The binder covers a patch of PaaJ, a bacterial phenylacetate-CoA oxygenase subunit, where helices, strands and loops meet. Exposed tryptophans and valines lie there among charged side chains and free backbone groups. The binder is a nanobody, with three variable loops, CDR1 to CDR3. Every structure and binding outcome here comes from computation, and none from measurement.

Target: MQNGSVDQVWDILNQVPDPEIPVISIVELGVVRDVKFINDCCIISITPTYSGCPAIKTFEDDIKTSLIKNKITNFKINKVYAPAWTTDWMNKETKEKLKNYGISPPSKQVVCPQCNSKNTNMISEFGATACKSMHKCLDCLEPFEHFKCI

Starting nanobody: QVQLQESGGGLVQAGDSLRLSCAASGRISSNLYMGWFRQAPGKEREFVAGIRWYNGNTHYADFVKGRFTISRDNVKNTVYLQMNSLKPEDTAVYYCAAKESSLGYLDPEEYAYWGQGTQVTVSS

Residues are numbered sequentially along each chain, not by an antibody scheme. Every replacement is in the nanobody, and each variant is made from and compared with the reference, the best design so far.

Problem: What happens when Asn31 to Val in CDR1, Arg52 to Tyr in CDR2, and Leu103 to His and Tyr105 to Met in CDR3 are made together?

Solution: Predicted affinity falls, and the starting design remains the reference. Originally, Asn31 hydrogen-bonds to the target's Trp10 and Val35 backbone, and Arg52 to the target's Arg33 backbone. Leu103 rests on the target's Arg33, Asp34 and Val80, and Tyr105 on its Pro83. The variant has no reliable pose, and no single replacement can be blamed.

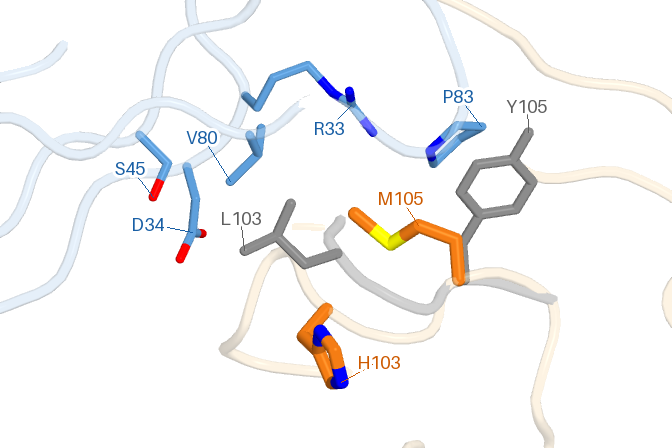
Leu103 to His and Tyr105 to Met, overlaid on the reference pose, with old side chains gray, new ones orange and target residues, including Arg33, Val80 and Pro83, blue. Each close-up shows one of several predicted models, with close polar atoms joined by dashes; a bond that most other predictions lack is treated as absent in the text.

Problem: How does Asn55 to Val, in CDR2, affect binding?

Solution: It is predicted to boost binding, and the variant becomes the reference. Asparagine touches the target's Val27 and hydrogen-bonds to its backbone. Valine gives up that bond but lies against both Val27 and Glu28, keeping its own backbone bond to the target's Asn91. Nearby, the binder's Arg52 bonds to the target's backbone at Val32 in place of Arg33, and its Tyr54 loses a bond to the target's Trp10 backbone. A nonpolar side chain probably suits the surface of Val27 better.

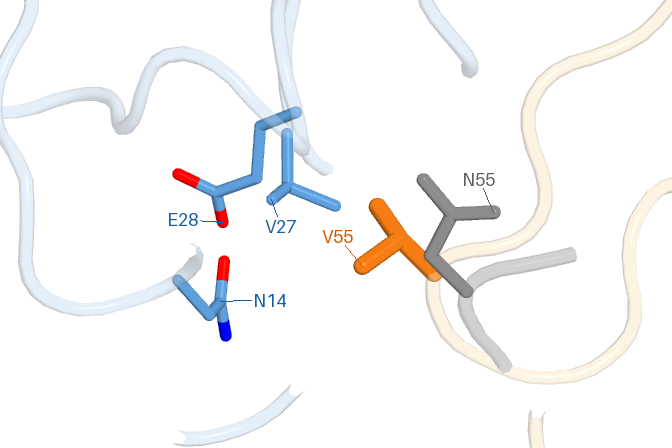
Asn55 to Val beside the target's Asn14, Val27 and Glu28.

Problem: What follows from Leu103 to Ile, in CDR3?

Solution: Predicted affinity falls, so leucine stays. Leucine reaches the target's Asp34 and Val80, whereas isoleucine meets only Asp34. Branching closer to the backbone may cost it the hydrophobic contact in this setting.

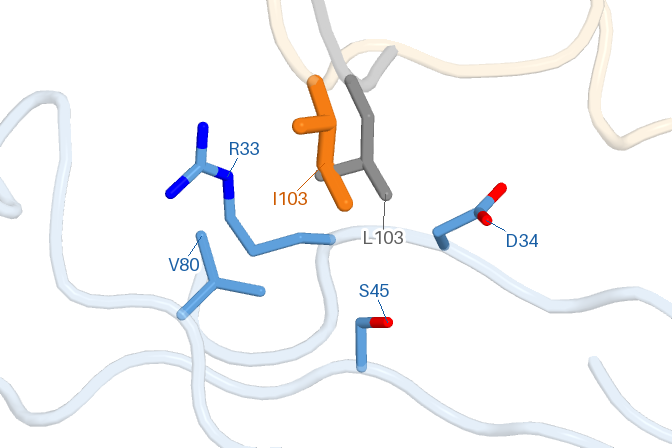
Leu103 to Ile with the target's Arg33, Asp34, Ser45 and Val80.

Problem: And Leu103 to Gly?

Solution: This is predicted to diminish binding greatly and is not kept. Glycine has no side chain to cover the target's Asp34 and Val80, and the complex cannot be modelled with confidence. Lost packing and a looser loop are both plausible causes.

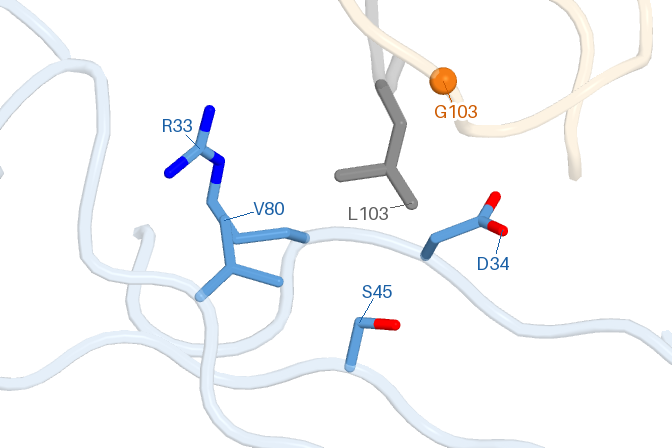
Leu103 to Gly, overlaid on the reference pose, near the target's Arg33, Asp34 and Val80.

Problem: What does Tyr33 to Phe do in the nanobody's CDR1?

Solution: Predicted affinity rises sharply, giving a new reference. Neither ring makes lasting contact with the target, and the binder's Val55 even loses touch with the target's Glu28. The contacts do not explain this gain, though removing the hydroxyl might help the loops settle.

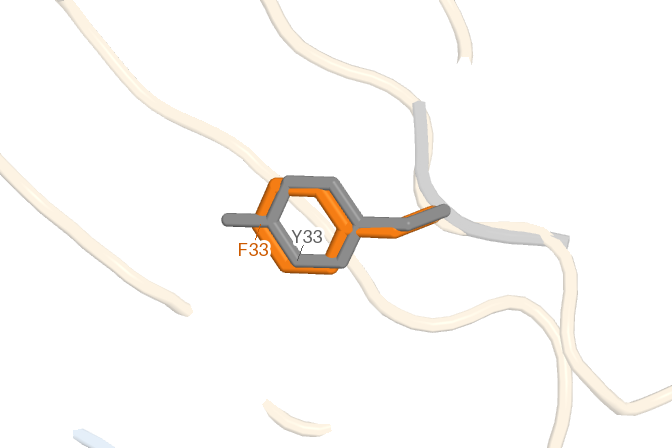
Tyr33 to Phe in the binder, with no target residue near enough to draw.

Problem: Suppose Arg52 to Lys and Tyr54 to Ser, in CDR2, are combined with Ser101 to Gly and Leu103 to Ile, in CDR3. What then?

Solution: The combination is predicted to boost binding, and all four replacements are carried forward. Lys52 keeps arginine's bond to the target's Val32 backbone but drops its contacts with the target's Trp10 and Arg33. Tyr54 spreads over the target's Trp10, Asp11, Asn14 and Val27, while serine touches only Trp10. Gly101 gives up serine's hydrogen bond to the target's Asp34. Ile103 now matches leucine in covering the target's Arg33, Asp34 and Val80, so its fit seems to depend on its surroundings.

Elsewhere, the binder's Asn31 gains packing against the target's Trp10 and a bond to Asp34, and its Val55 regains the target's Glu28. The side chain of its Ser30 lets go of the target's Asp7. Smaller side chains may let the loops seat differently, but this variant alone cannot apportion the credit.

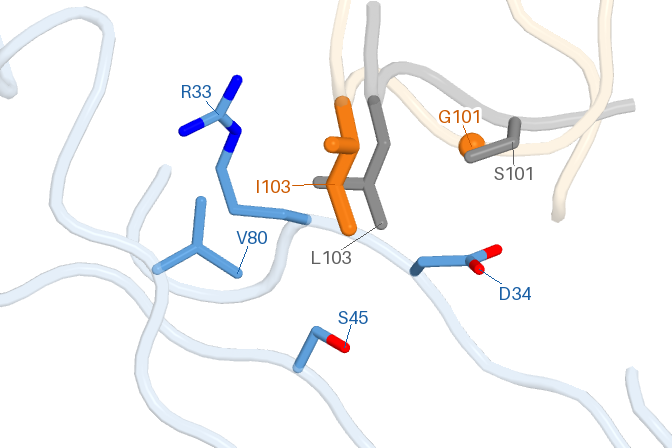
Leu103 to Ile and Ser101 to Gly with the target's Arg33, Asp34, Ser45 and Val80.

Problem: How does Glu100 to Phe, in CDR3, fare?

Solution: Predicted affinity falls steeply, and glutamate stays. It only grazes the target's Asp34, yet with phenylalanine no dependable pose emerges. So faint a contact explains little, although a bulky ring could disturb the loop.

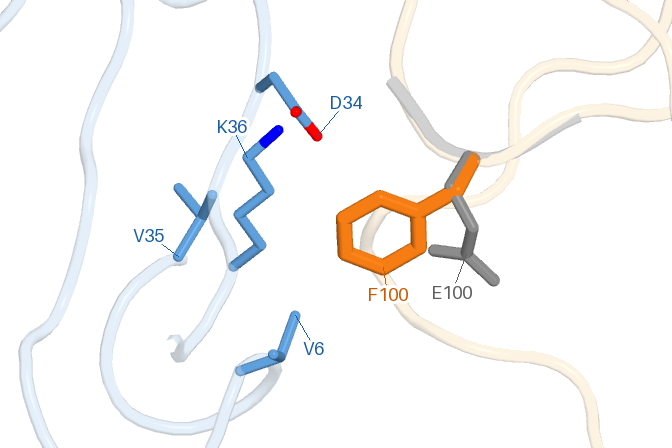
Glu100 to Phe, overlaid on the reference pose, near the target's Val6, Asp34, Val35 and Lys36.

Problem: What is the effect of Gly101 to Asn, in CDR3?

Solution: It is predicted to diminish binding greatly, leaving the reference unchanged. Glycine merely brushes the target's Arg33 and Asp34, whereas asparagine presses on Asp34 and hydrogen-bonds to it. However, the salt bridge from the binder's framework Lys65 to the target's Asp88 disappears. The local gain may come at the price of shifting the whole nanobody.

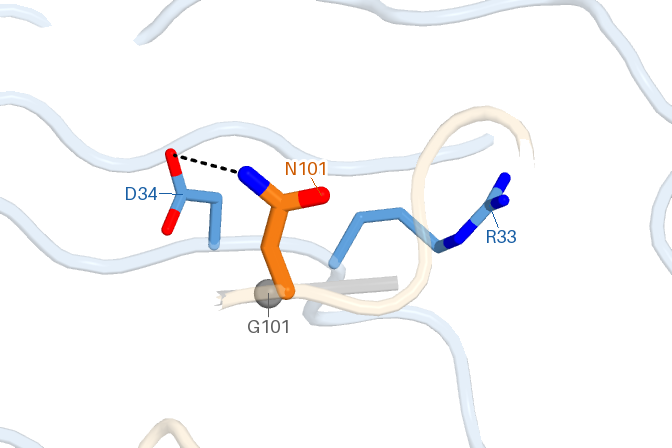
Gly101 to Asn beside the target's Arg33 and Asp34.

Problem: What about Gly101 to Ser, which restores the starting residue?

Solution: Predicted affinity falls a long way, so glycine is retained. Serine bonds to the target's Asp34, and the binder's Lys52 gains contact with the target's Trp10. But the Lys65 salt bridge is lost again, along with the packing of the binder's Asn31 on that tryptophan and the backbone pairing of its Ser102 with the target's Arg33. This reversal isolates glycine's value in the present design: having no side chain probably lets CDR3 sit close to the target's strand.

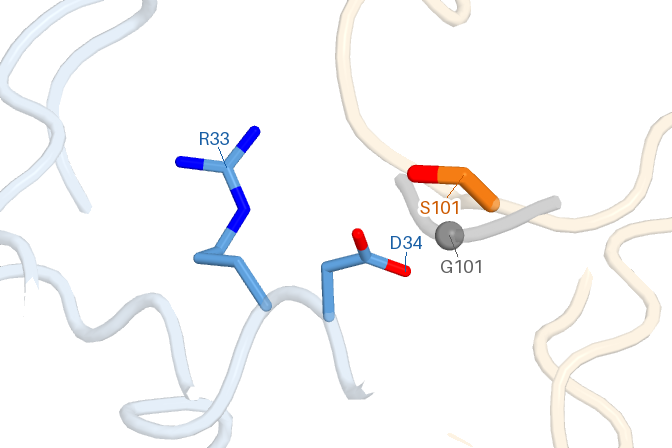
Gly101 to Ser beside the target's Arg33 and Asp34.

Problem: Where does Tyr105 to Asn, in CDR3, lead?

Solution: It leads to a large fall in predicted affinity and is discarded. Tyrosine lies against the target's Pro83 and Trp89, while the asparagine variant cannot be placed reliably. Those rings probably favor a broad aromatic partner over a short polar amide.

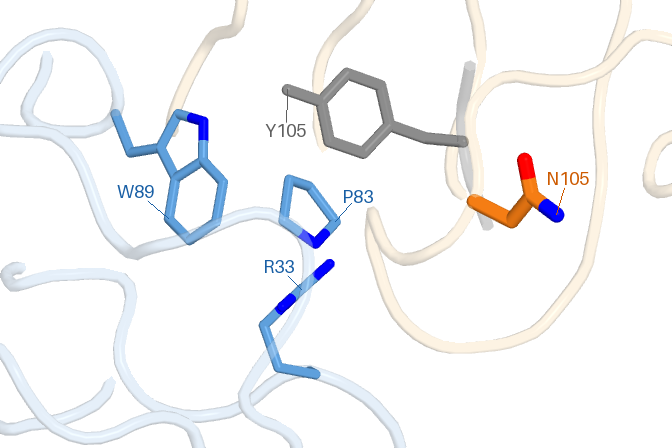
Tyr105 to Asn, overlaid on the reference pose, with the target's Arg33, Pro83 and Trp89.

Problem: What comes of Ser29 to Arg, in CDR1?

Solution: Arginine is predicted to diminish binding severely, so serine remains. Serine only skims the target's Asp7. A positive charge might seem a good partner for it, but the variant's pose is uncertain, and the contacts offer no clear reason.

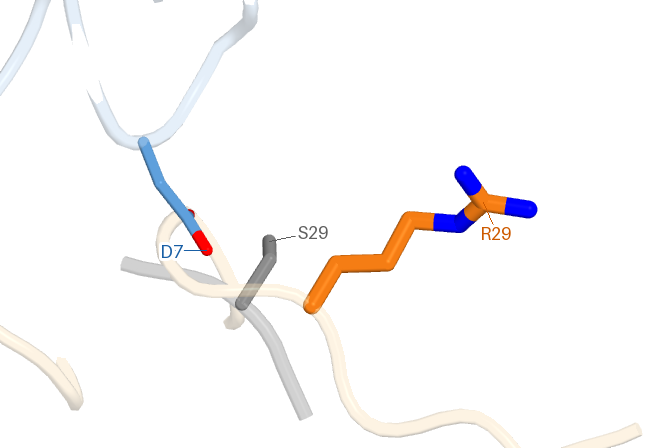
Ser29 to Arg, overlaid on the reference pose, near the target's Asp7.

Problem: How does the complex respond to Asn31 to Tyr, in CDR1?

Solution: Predicted affinity falls sharply, and the reference stands. Asparagine nestles against the target's Val6 and Trp10, hydrogen-bonding to Trp10, Asp34 and the Val35 backbone. Tyrosine yields no trustworthy pose, probably because it cannot reproduce the bonds of a compact amide that both donates and accepts.

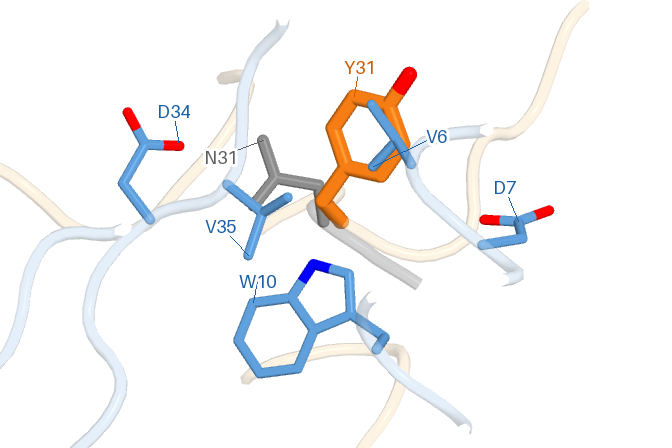
Asn31 to Tyr, overlaid on the reference pose, among the target's Val6, Trp10, Asp34 and Val35.

Problem: What does Asn57 to Tyr do in CDR2?

Solution: It is predicted to diminish binding greatly and is dropped. Asparagine bonds to the target's backbone at Val27, Glu28 and Trp89, and with tyrosine the model finds no convincing arrangement. The ring is probably ill shaped to join these separate stretches of chain.

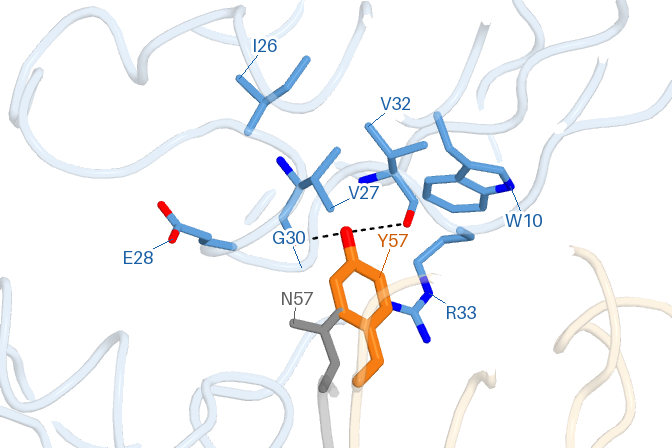
Asn57 to Tyr near the target's Trp10, Val27, Glu28 and Arg33.

Problem: How does Asn31 to Lys, in CDR1, compare with the reference?

Solution: Predicted affinity falls far below it, so asparagine stays. Lysine could in principle pair with the target's Asp34, but no reliable pose results. Like the valine and tyrosine tried here, it lacks the amide that appears to link the target's Trp10, Asp34 and Val35.

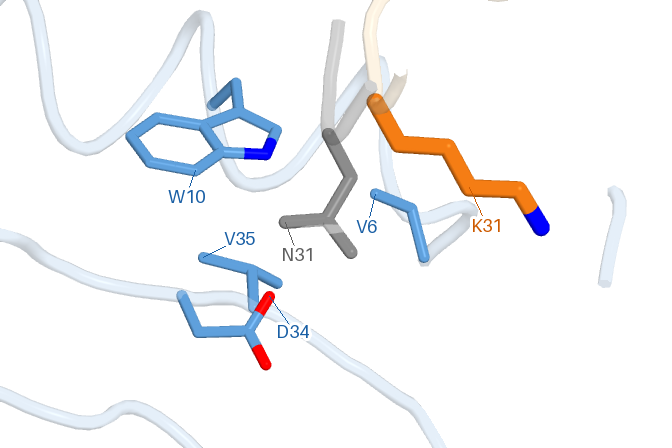
Asn31 to Lys among the target's Val6, Trp10, Asp34 and Val35.

Problem: What happens with Ser102 to Ile, in CDR3?

Solution: The replacement is predicted to diminish binding strongly and is not adopted. Serine uses its backbone and hydroxyl to bond with both the backbone and side chain of the target's Arg33. The isoleucine variant has no settled pose, plausibly because it removes the hydroxyl and crowds the backbone pairing.

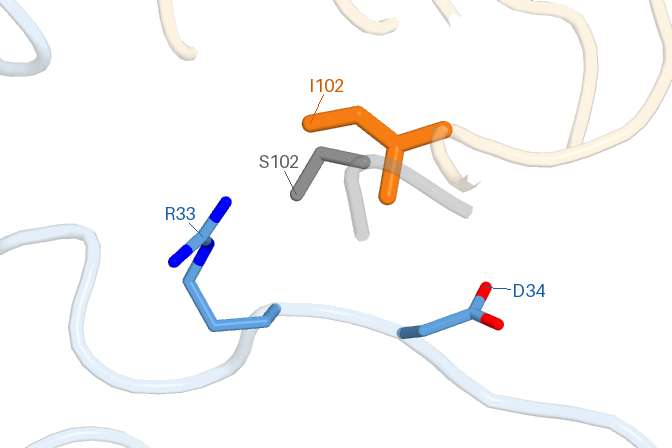
Ser102 to Ile beside the target's Arg33 and Asp34.

Problem: What is the result of Thr58 to His, in CDR2?

Solution: Predicted affinity holds about level, and the reference keeps threonine. Both residues bond to the target's backbone at Asp88 and Trp89, and histidine also touches the target's Asn91. The binder's Lys52 gains a bond to the target's Gly30 backbone, while its Asn57 loses the one to the target's Val27. The position may be tolerant because the backbone bonds survive.

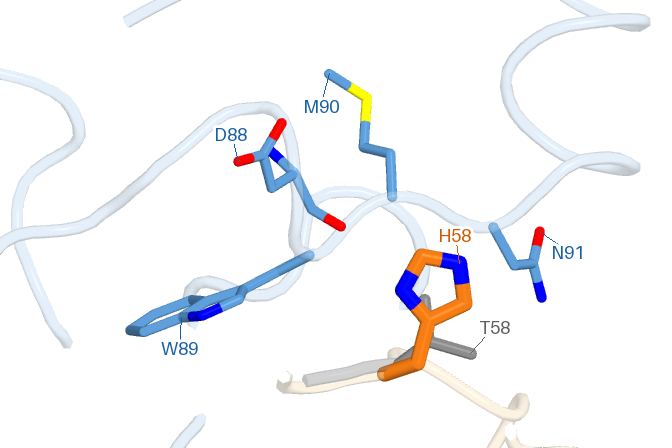
Thr58 to His with the target's Asp88, Trp89, Met90 and Asn91.

The best design overall carries Tyr33 to Phe, Arg52 to Lys, Tyr54 to Ser, Asn55 to Val, Ser101 to Gly and Leu103 to Ile. Its predicted affinity is far above that of the start, and its interface is modelled with confidence.

Final nanobody: QVQLQESGGGLVQAGDSLRLSCAASGRISSNLFMGWFRQAPGKEREFVAGIKWSVGNTHYADFVKGRFTISRDNVKNTVYLQMNSLKPEDTAVYYCAAKEGSIGYLDPEEYAYWGQGTQVTVSS

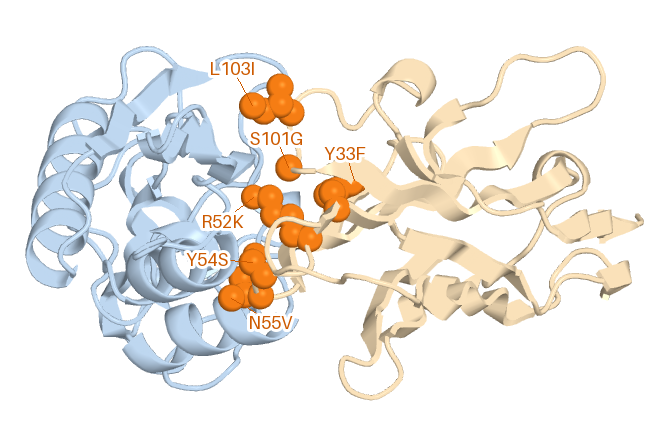
The final complex, with the target pale blue, the binder pale orange and the side chains that differ from the start as orange spheres.

What, then, does this target want? The predictions favor small polar side chains where the binder meets target backbone: Asn31 by the target's Trp10, Asp34 and Val35, Asn57 by its Val27, Glu28 and Trp89, and Ser102 along its Arg33. They favor nonpolar or aromatic packing nearby: the binder's Val55 on the target's Val27, a branched aliphatic residue at binder position 103 that reaches the target's Val80, and the binder's Tyr105 on the target's Pro83 and Trp89.

Within the nanobody, they also favor Phe33, away from direct contact, and Gly101, which accompanies the salt bridge from Lys65 to the target's Asp88. Position 58 accepts threonine or histidine, while Lys52 and Ser54 are supported only as part of a combination. The changes to avoid are bulky replacements at binder positions 29, 31, 57, 100 and 102, stripping away the packing at 103 or 105, and adding a side chain at 101, even one that gains a hydrogen bond.